Interviewer: A leucine on a helix of our target, the YdhG-like domain-containing protein from Shimia, sits among the aromatic side chains of a nanobody.

The target is: MPPKYPSDIETTIAGWPEAAKTCFHALRKVIFQTAASNSAVGTLEEVLKWGEPSFLTSQTRSGTTLRISWKPKTPDEIGVFVICRTDMLKQVRALYPEAFRYEGTRAAYLPLSHPIPEEAVAYLAMRAQTYHLETR

The starting nanobody is: DVQLQESGGGLVQAGGSLRLSCAASGSISSMMVYGWWRQAPGKEREFVARISSKSKLYLADSVKGRFTISIDSAENTLALQMNRLKPEDTAVYYCFAVDYILYWGQGTQVTVSS

Folding the sequences together gives this model.
Amino acid sequence: MPPKYPSDIETTIAGWPEAAKTCFHALRKVIFQTAASNSAVGTLEEVLKWGEPSFLTSQTRSGTTLRISWKPKTPDEIGVFVICRTDMLKQVRALYPEAFRYEGTRAAYLPLSHPIPEEAVAYLAMRAQTYHLETR
Amino acid sequence: DVQLQESGGGLVQAGGSLRLSCAASGSISSMMVYGWWRQAPGKEREFVARISSKSKLYLADSVKGRFTISIDSAENTLALQMNRLKPEDTAVYYCFAVDYILYWGQGTQVTVSS
Repeated sequence: MPPKYPSDIETTIAGWPEAAKTCFHALRKVIFQTAASNSAVGTLEEVLKWGEPSFLTSQTRSGTTLRISWKPKTPDEIGVFVICRTDMLKQVRALYPEAFRYEGTRAAYLPLSHPIPEEAVAYLAMRAQTYHLETR
Repeated sequence: DVQLQESGGGLVQAGGSLRLSCAASGSISSMMVYGWWRQAPGKEREFVARISSKSKLYLADSVKGRFTISIDSAENTLALQMNRLKPEDTAVYYCFAVDYILYWGQGTQVTVSS
């Protein structure tokens, strides 16, 4: 079961549409479940980065940051963002070309109107959370 | 380390069939996802098909109804049955397997003559 929202995260998403909050909760659940399934990842830190909900492997430093954001300019989508390597989303796209609307090398968008693609989200989360472990 | 070895490629007439196999070796006996990519000369790699450990599968639109993907878990092999082949299916076909690392093989050539 994912932990309760930190207060600053809760405040930030309170201004989002109900559909975006629903998608955020679902994404958050998969992100925490993925981390829980791999002891090398440890406990995720949930904080705001640039005003946006972010998930960090601060305890172990096993991976890189995932960021989730909803923007008024694209009101029918929610975005999942990676911060570093271009190859991460390229690999996710290679396995799950249908799962996200990929924009550049950093953004994977989902429609608010559909259930999230849990397998693809789990894979993306796993790649991010173990990014610094892949050298072995 | 997991090594992947493709087999079953070759030359076939348009309308014909081929069955590709991918044998996995190493310590990873259950992967999250298995699948196939292909790459024609001068083109980017193209997703063909995937199958997950829960037998959920997805095929690219260009091959739906013609190709079938399957796993033999007892033999630790992945198969791609390719029917009603077209010249545009000509490519090197690569199997891949995923857990925390993406593994992929050396590829096998499939050539479809008109």

How do they meet?

Designer: These structures and outcomes are all computed, so experiments could tell a different story. Numbering is sequential along each chain, with no antibody scheme. That leucine, target Leu95, touches binder Trp37, Phe47, Phe96 and Val98, while binder Arg50 hydrogen-bonds to its backbone. Nearby, binder Met32 and Val98 rest against target Tyr123.

Interviewer: Would threonine in place of the binder's Ser52, glycine in place of Ser55, and leucine in place of both Tyr58 and Ile101 hurt binding?

Designer: Yes, this step is predicted to hurt. Originally, Ser52 touches target Glu119 and Tyr58 touches target Glu98, while the other two make little or no contact. The variant cannot be placed reliably, leaving the cause unclear. The starting design remains our baseline.

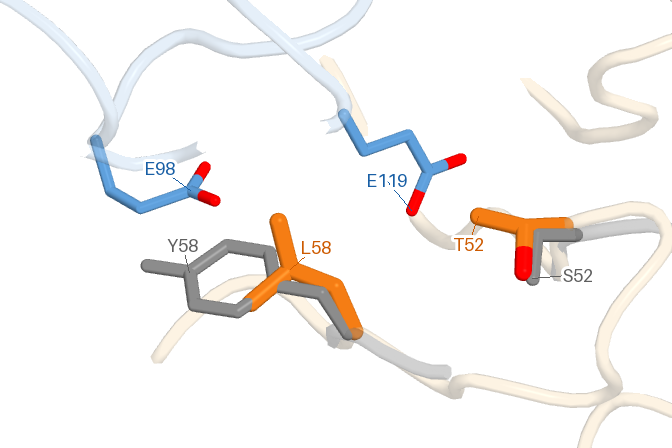
Leucine in place of Tyr58 and threonine in place of Ser52 are overlaid on the earlier pose near target Glu98 and Glu119, with old side chains gray, new ones orange and target residues blue. Only one of the repeated predictions is pictured each time, with dashes for its possible hydrogen bonds; the description keeps to bonds found in a majority of the models.

Interviewer: With aspartate in place of Leu102, does the binder become less sticky?

Designer: No, it is predicted to become stickier. This CDR3 leucine has no steady partner, whereas aspartate forms a salt bridge with target Arg127. Pairing those opposite charges probably explains the gain, and the mutation is kept.

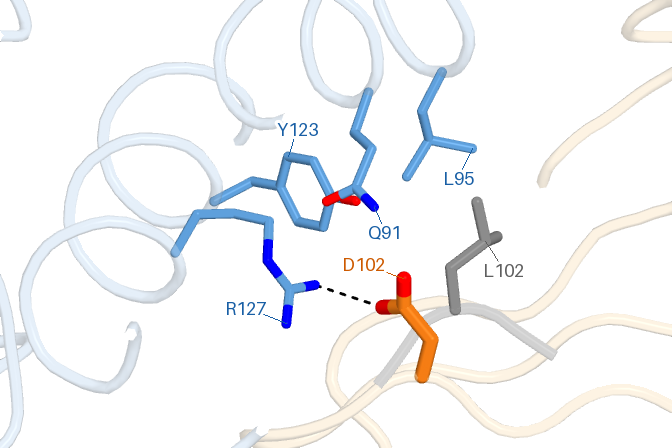
Aspartate in place of Leu102 appears with target Gln91, Leu95, Tyr123 and Arg127.

Interviewer: How does leucine in place of Asp99 affect the favorability of binding?

Designer: It goes up in the prediction. Either residue only grazes target Met126, so the benefit may be indirect. Its CDR3 neighbor Tyr100 gains contact with target Ser37 and Asn38, including a hydrogen bond to the Ser37 backbone, while binder Met32 loses contact with Met126. Leucine joins the baseline.

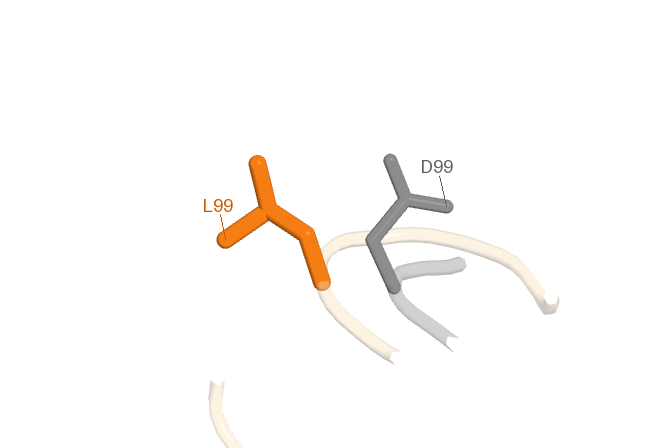
Leucine in place of Asp99 is shown with no target residue close enough to draw.

Interviewer: Does isoleucine in place of Phe96 make a stronger binder than the baseline?

Designer: No, it is predicted to be far weaker, with no dependable binding pose. Binder Phe96 lies against target Leu95, and its broad ring probably covers that leucine better than a smaller, branched side chain can. Phenylalanine stays.

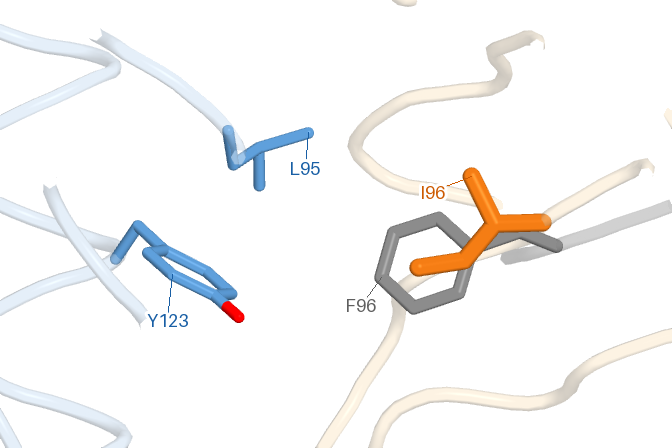
Isoleucine in place of Phe96 appears with target Leu95 and Tyr123.

Interviewer: Would phenylalanine in place of Met32, with leucine in place of Ile101, be a gain or a loss?

Designer: A predicted gain, and both carry forward. In CDR1, Phe32 keeps methionine's contacts with target Ala122 and Tyr123 and also reaches Glu119 and Met126. In CDR3, Leu101 trades a glancing touch on target Met126 for packing against Thr130 and Glu134. Fuller surface coverage may be responsible, but neither mutation is isolated.

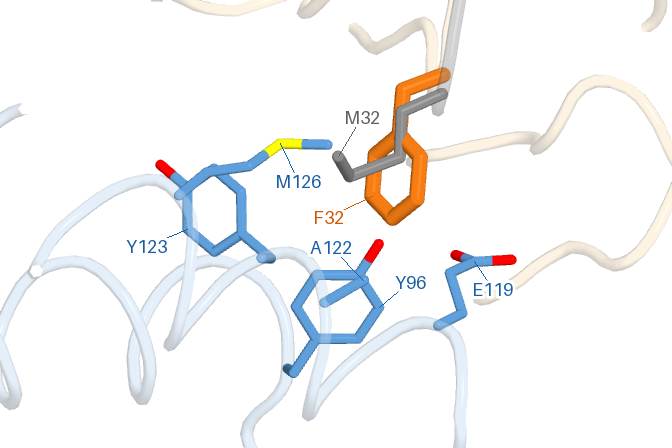
Phenylalanine in place of Met32 appears with target Tyr96, Glu119, Ala122, Tyr123 and Met126.

Interviewer: Briefly, how does asparagine in place of Arg50 change binding?

Designer: It sharply erodes predicted binding, so arginine stays. This CDR2 residue hydrogen-bonds to the target's Leu95 backbone, leans on Leu95 and Tyr96, and forms salt bridges with Glu98 and Glu119. Asparagine probably lacks the reach to stand in, and no convincing pose emerges.

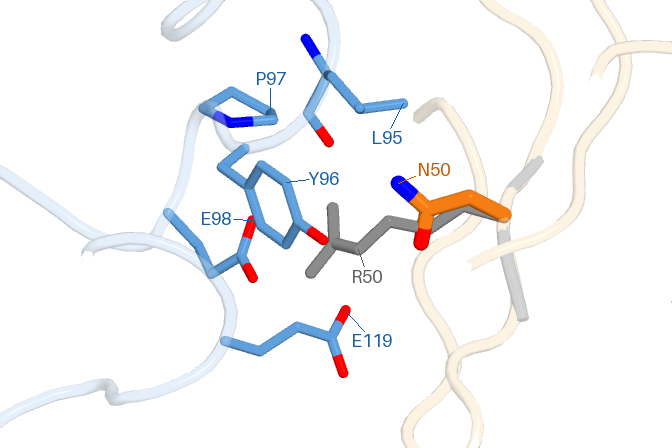
Asparagine in place of Arg50 is overlaid on the earlier pose near target Leu95, Tyr96, Pro97, Glu98 and Glu119.

Interviewer: Would glycine in place of Tyr100 hurt how the binder sticks?

Designer: No, it is actually expected to help. Tyrosine's hydrogen bond and packing around target Ser37 and Asn38 give way to faint contacts with Asn38, Met126, Thr130 and Glu134. Those contacts don't explain the improvement, though glycine might let CDR3 settle more comfortably. It enters the baseline.

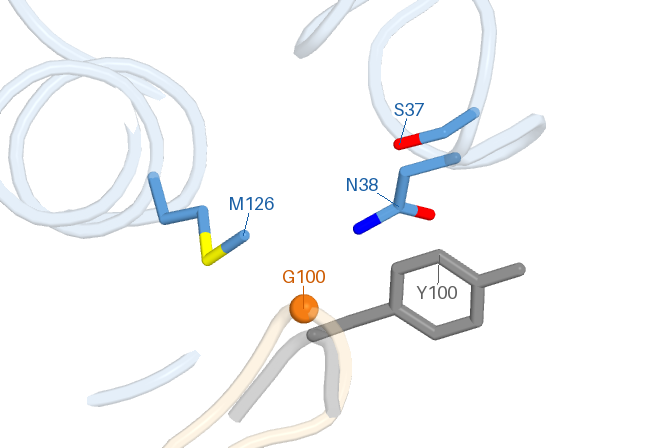
Glycine in place of Tyr100 appears with target Ser37, Asn38 and Met126.

Interviewer: With tryptophan in place of Val33, is the binder less sticky?

Designer: Yes, much less sticky by prediction, and its position becomes uncertain. This CDR1 valine only brushes target Leu95, Tyr96 and Glu119, but the available space is probably too small for tryptophan's double ring. The baseline keeps valine.

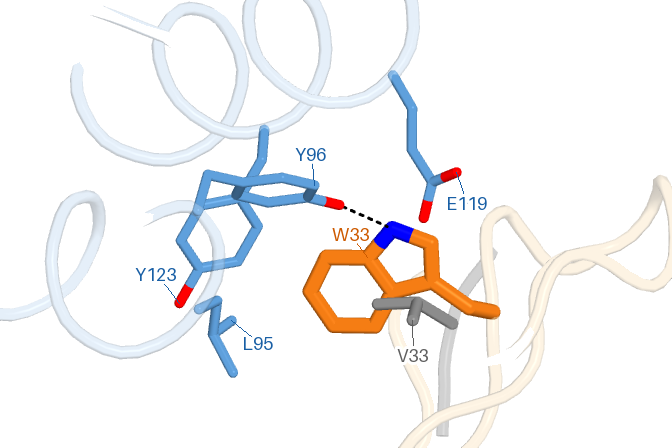
Tryptophan in place of Val33 appears with target Leu95, Tyr96, Glu119 and Tyr123.

Interviewer: What happens to binding favorability with leucine in place of Ser29 and threonine in place of Ser52?

Designer: It is computed to go down, so neither is kept. Position 29 has no steady target contact either way. Ser52 now hydrogen-bonds to target Glu119, which threonine hardly touches. That lost bond is the likelier cause, although threonine is not tested alone.

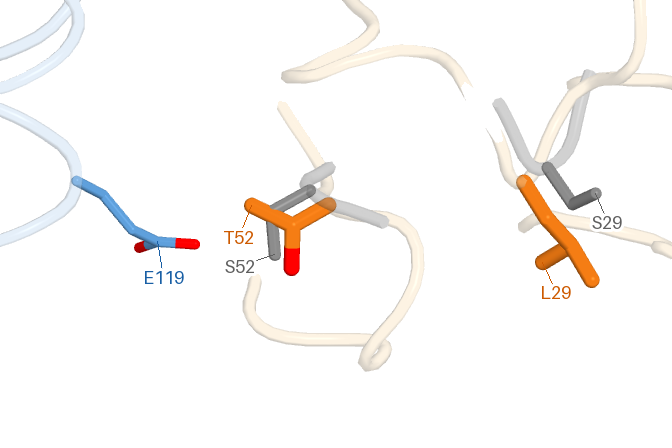
Threonine in place of Ser52 and leucine in place of Ser29 appear with target Glu119.

Interviewer: Take arginine in place of Ser52, proline in place of Val98, methionine in place of Leu101 and glutamate in place of Asp102. Is that a stronger binder?

Designer: No, far weaker as modelled, and the baseline stands. The step alters the partners of target Glu119 (Ser52), Tyr123 (Val98 and Asp102), Thr130 (Leu101) and Arg127 (Asp102) all at once. Without a trustworthy pose, the blame cannot be divided.

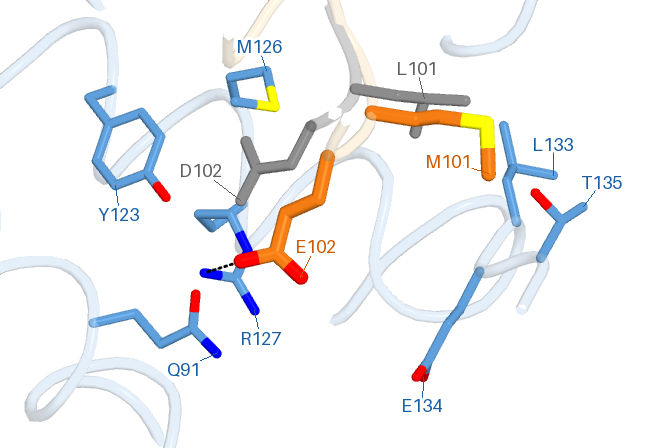
Glutamate in place of Asp102 and methionine in place of Leu101 appear with target residues including Tyr123, Arg127 and Glu134.

Interviewer: Would valine in place of Tyr58, with alanine in place of Val98, be a gain or a loss?

Designer: A large predicted loss, and both are dropped. Tyr58 covers target Pro97 and Glu98, while Val98 meets target Tyr123. Smaller side chains may leave gaps, though there is no reliable pose to confirm that.

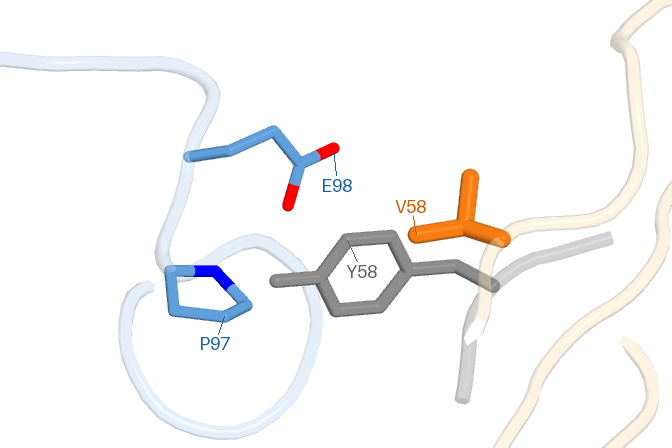
Valine in place of Tyr58 appears with target Pro97 and Glu98.

Interviewer: How does binding change with phenylalanine in place of Met31, isoleucine in place of Val33, serine in place of Lys54 and leucine in place of Tyr58?

Designer: Together they boost predicted binding, and all carry forward. Ile33 turns valine's light touches into packing against target Tyr96 and Tyr123. Ser54 hydrogen-bonds to target Glu119 through backbone and side chain, where lysine has no steady partner. Leu58 keeps target Pro97 and exchanges Glu98 for Leu95, while position 31 stays out of contact. Binder Arg50 loses its salt bridges and its contact with target Tyr96, suggesting those are dispensable here. No single mutation can take the credit.

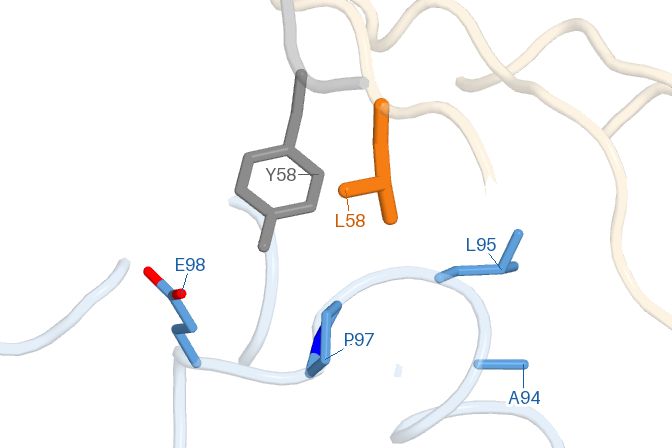
Leucine in place of Tyr58 appears with target Ala94, Leu95, Pro97 and Glu98.

Interviewer: Would tyrosine in place of Arg50, with leucine in place of Phe96, hurt?

Designer: Yes, it's predicted to hurt badly, leaving no well-defined complex. Both original residues press against target Leu95, and arginine still bonds to its backbone. Disturbing that grip is the likely cause, so the baseline is unchanged.

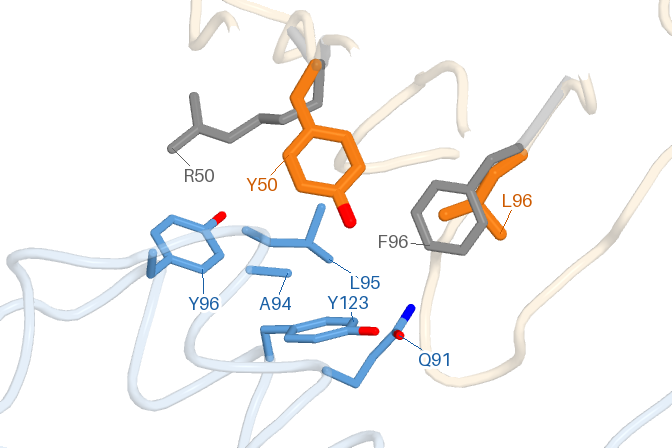
Tyrosine in place of Arg50 and leucine in place of Phe96 are overlaid on the earlier pose near target Gln91, Ala94, Leu95, Tyr96 and Tyr123.

Interviewer: With glutamate in place of Leu58 and tyrosine in place of Asp102, does the binder become less sticky?

Designer: Yes, far less in the prediction, and neither is retained. Glutamate would bring charge to the target's nonpolar Leu95 and Pro97. Tyrosine would forfeit Asp102's salt bridge with target Arg127, and perhaps its hydrogen bonds to Gln91 and Tyr123. Both are inferences, since the variant's pose is unresolved.

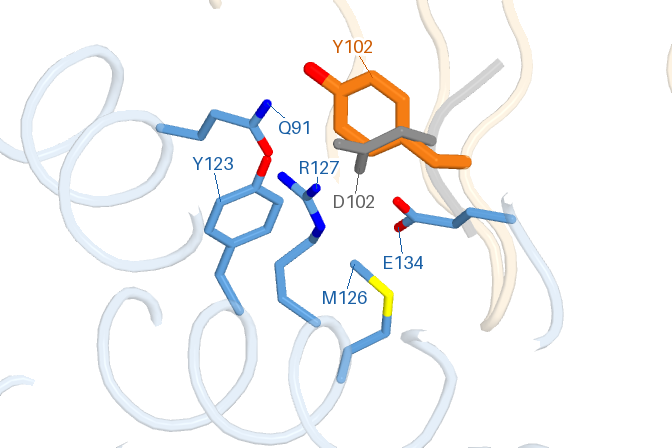
Tyrosine in place of Asp102 appears with target Gln91, Tyr123, Met126, Arg127 and Glu134.

Interviewer: How is binding favorability affected by aspartate in place of Ser30 and isoleucine in place of Leu57?

Designer: It is predicted to be essentially unaffected, probably because neither position steadily touches the target before or after. The baseline stays as it is.

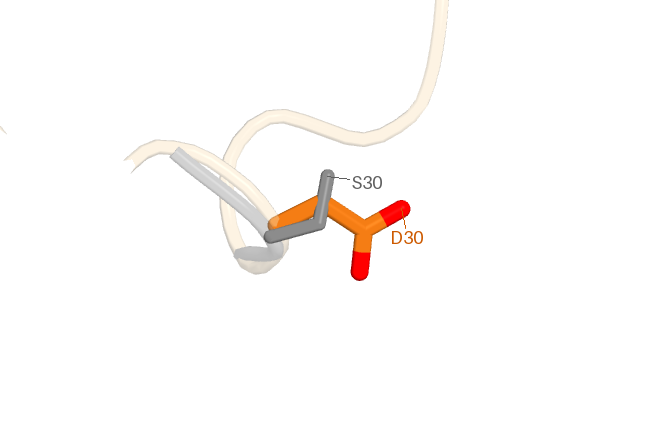
Aspartate in place of Ser30 is shown with no target residue close enough to draw.

Interviewer: Which design comes out best overall?

Designer: The current baseline, with Phe31, Phe32, Ile33, Ser54, Leu58, Leu99, Gly100, Leu101 and Asp102. It is predicted to bind far better than the start, and its interface is modelled with confidence.

Its sequence is: DVQLQESGGGLVQAGGSLRLSCAASGSISSFFIYGWWRQAPGKEREFVARISSSSKLLLADSVKGRFTISIDSAENTLALQMNRLKPEDTAVYYCFAVLGLDYWGQGTQVTVSS

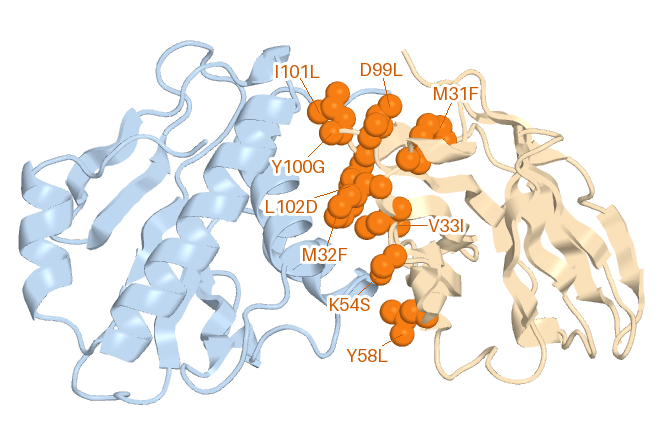
The final complex shows the target in pale blue, the binder in pale orange and the mutated side chains as orange spheres.

Interviewer: So what does this target want from a binder?

Designer: The predictions favor enclosing target Leu95 with the binder's hydrophobic Trp37, Phe47, Leu58 and Phe96, while Arg50 bonds to its backbone. They favor nonpolar cover for target Tyr123, from binder Phe32, Ile33 and Val98, and binder Leu101 against target Thr130 and Leu133.

Around that core, they favor matched polar partners: small serines at binder positions 52 and 54 for target Glu119, and aspartate at 102 for target Arg127, Gln91 and Tyr123. Binder Glu44 also pairs with target Lys90.

They disfavor replacing the binder's Arg50, losing the ring at 96 or putting tryptophan's bulk at 33. From combined mutations only, they also caution against threonine at 52, valine or glutamate at 58, and replacing Val98 or Asp102.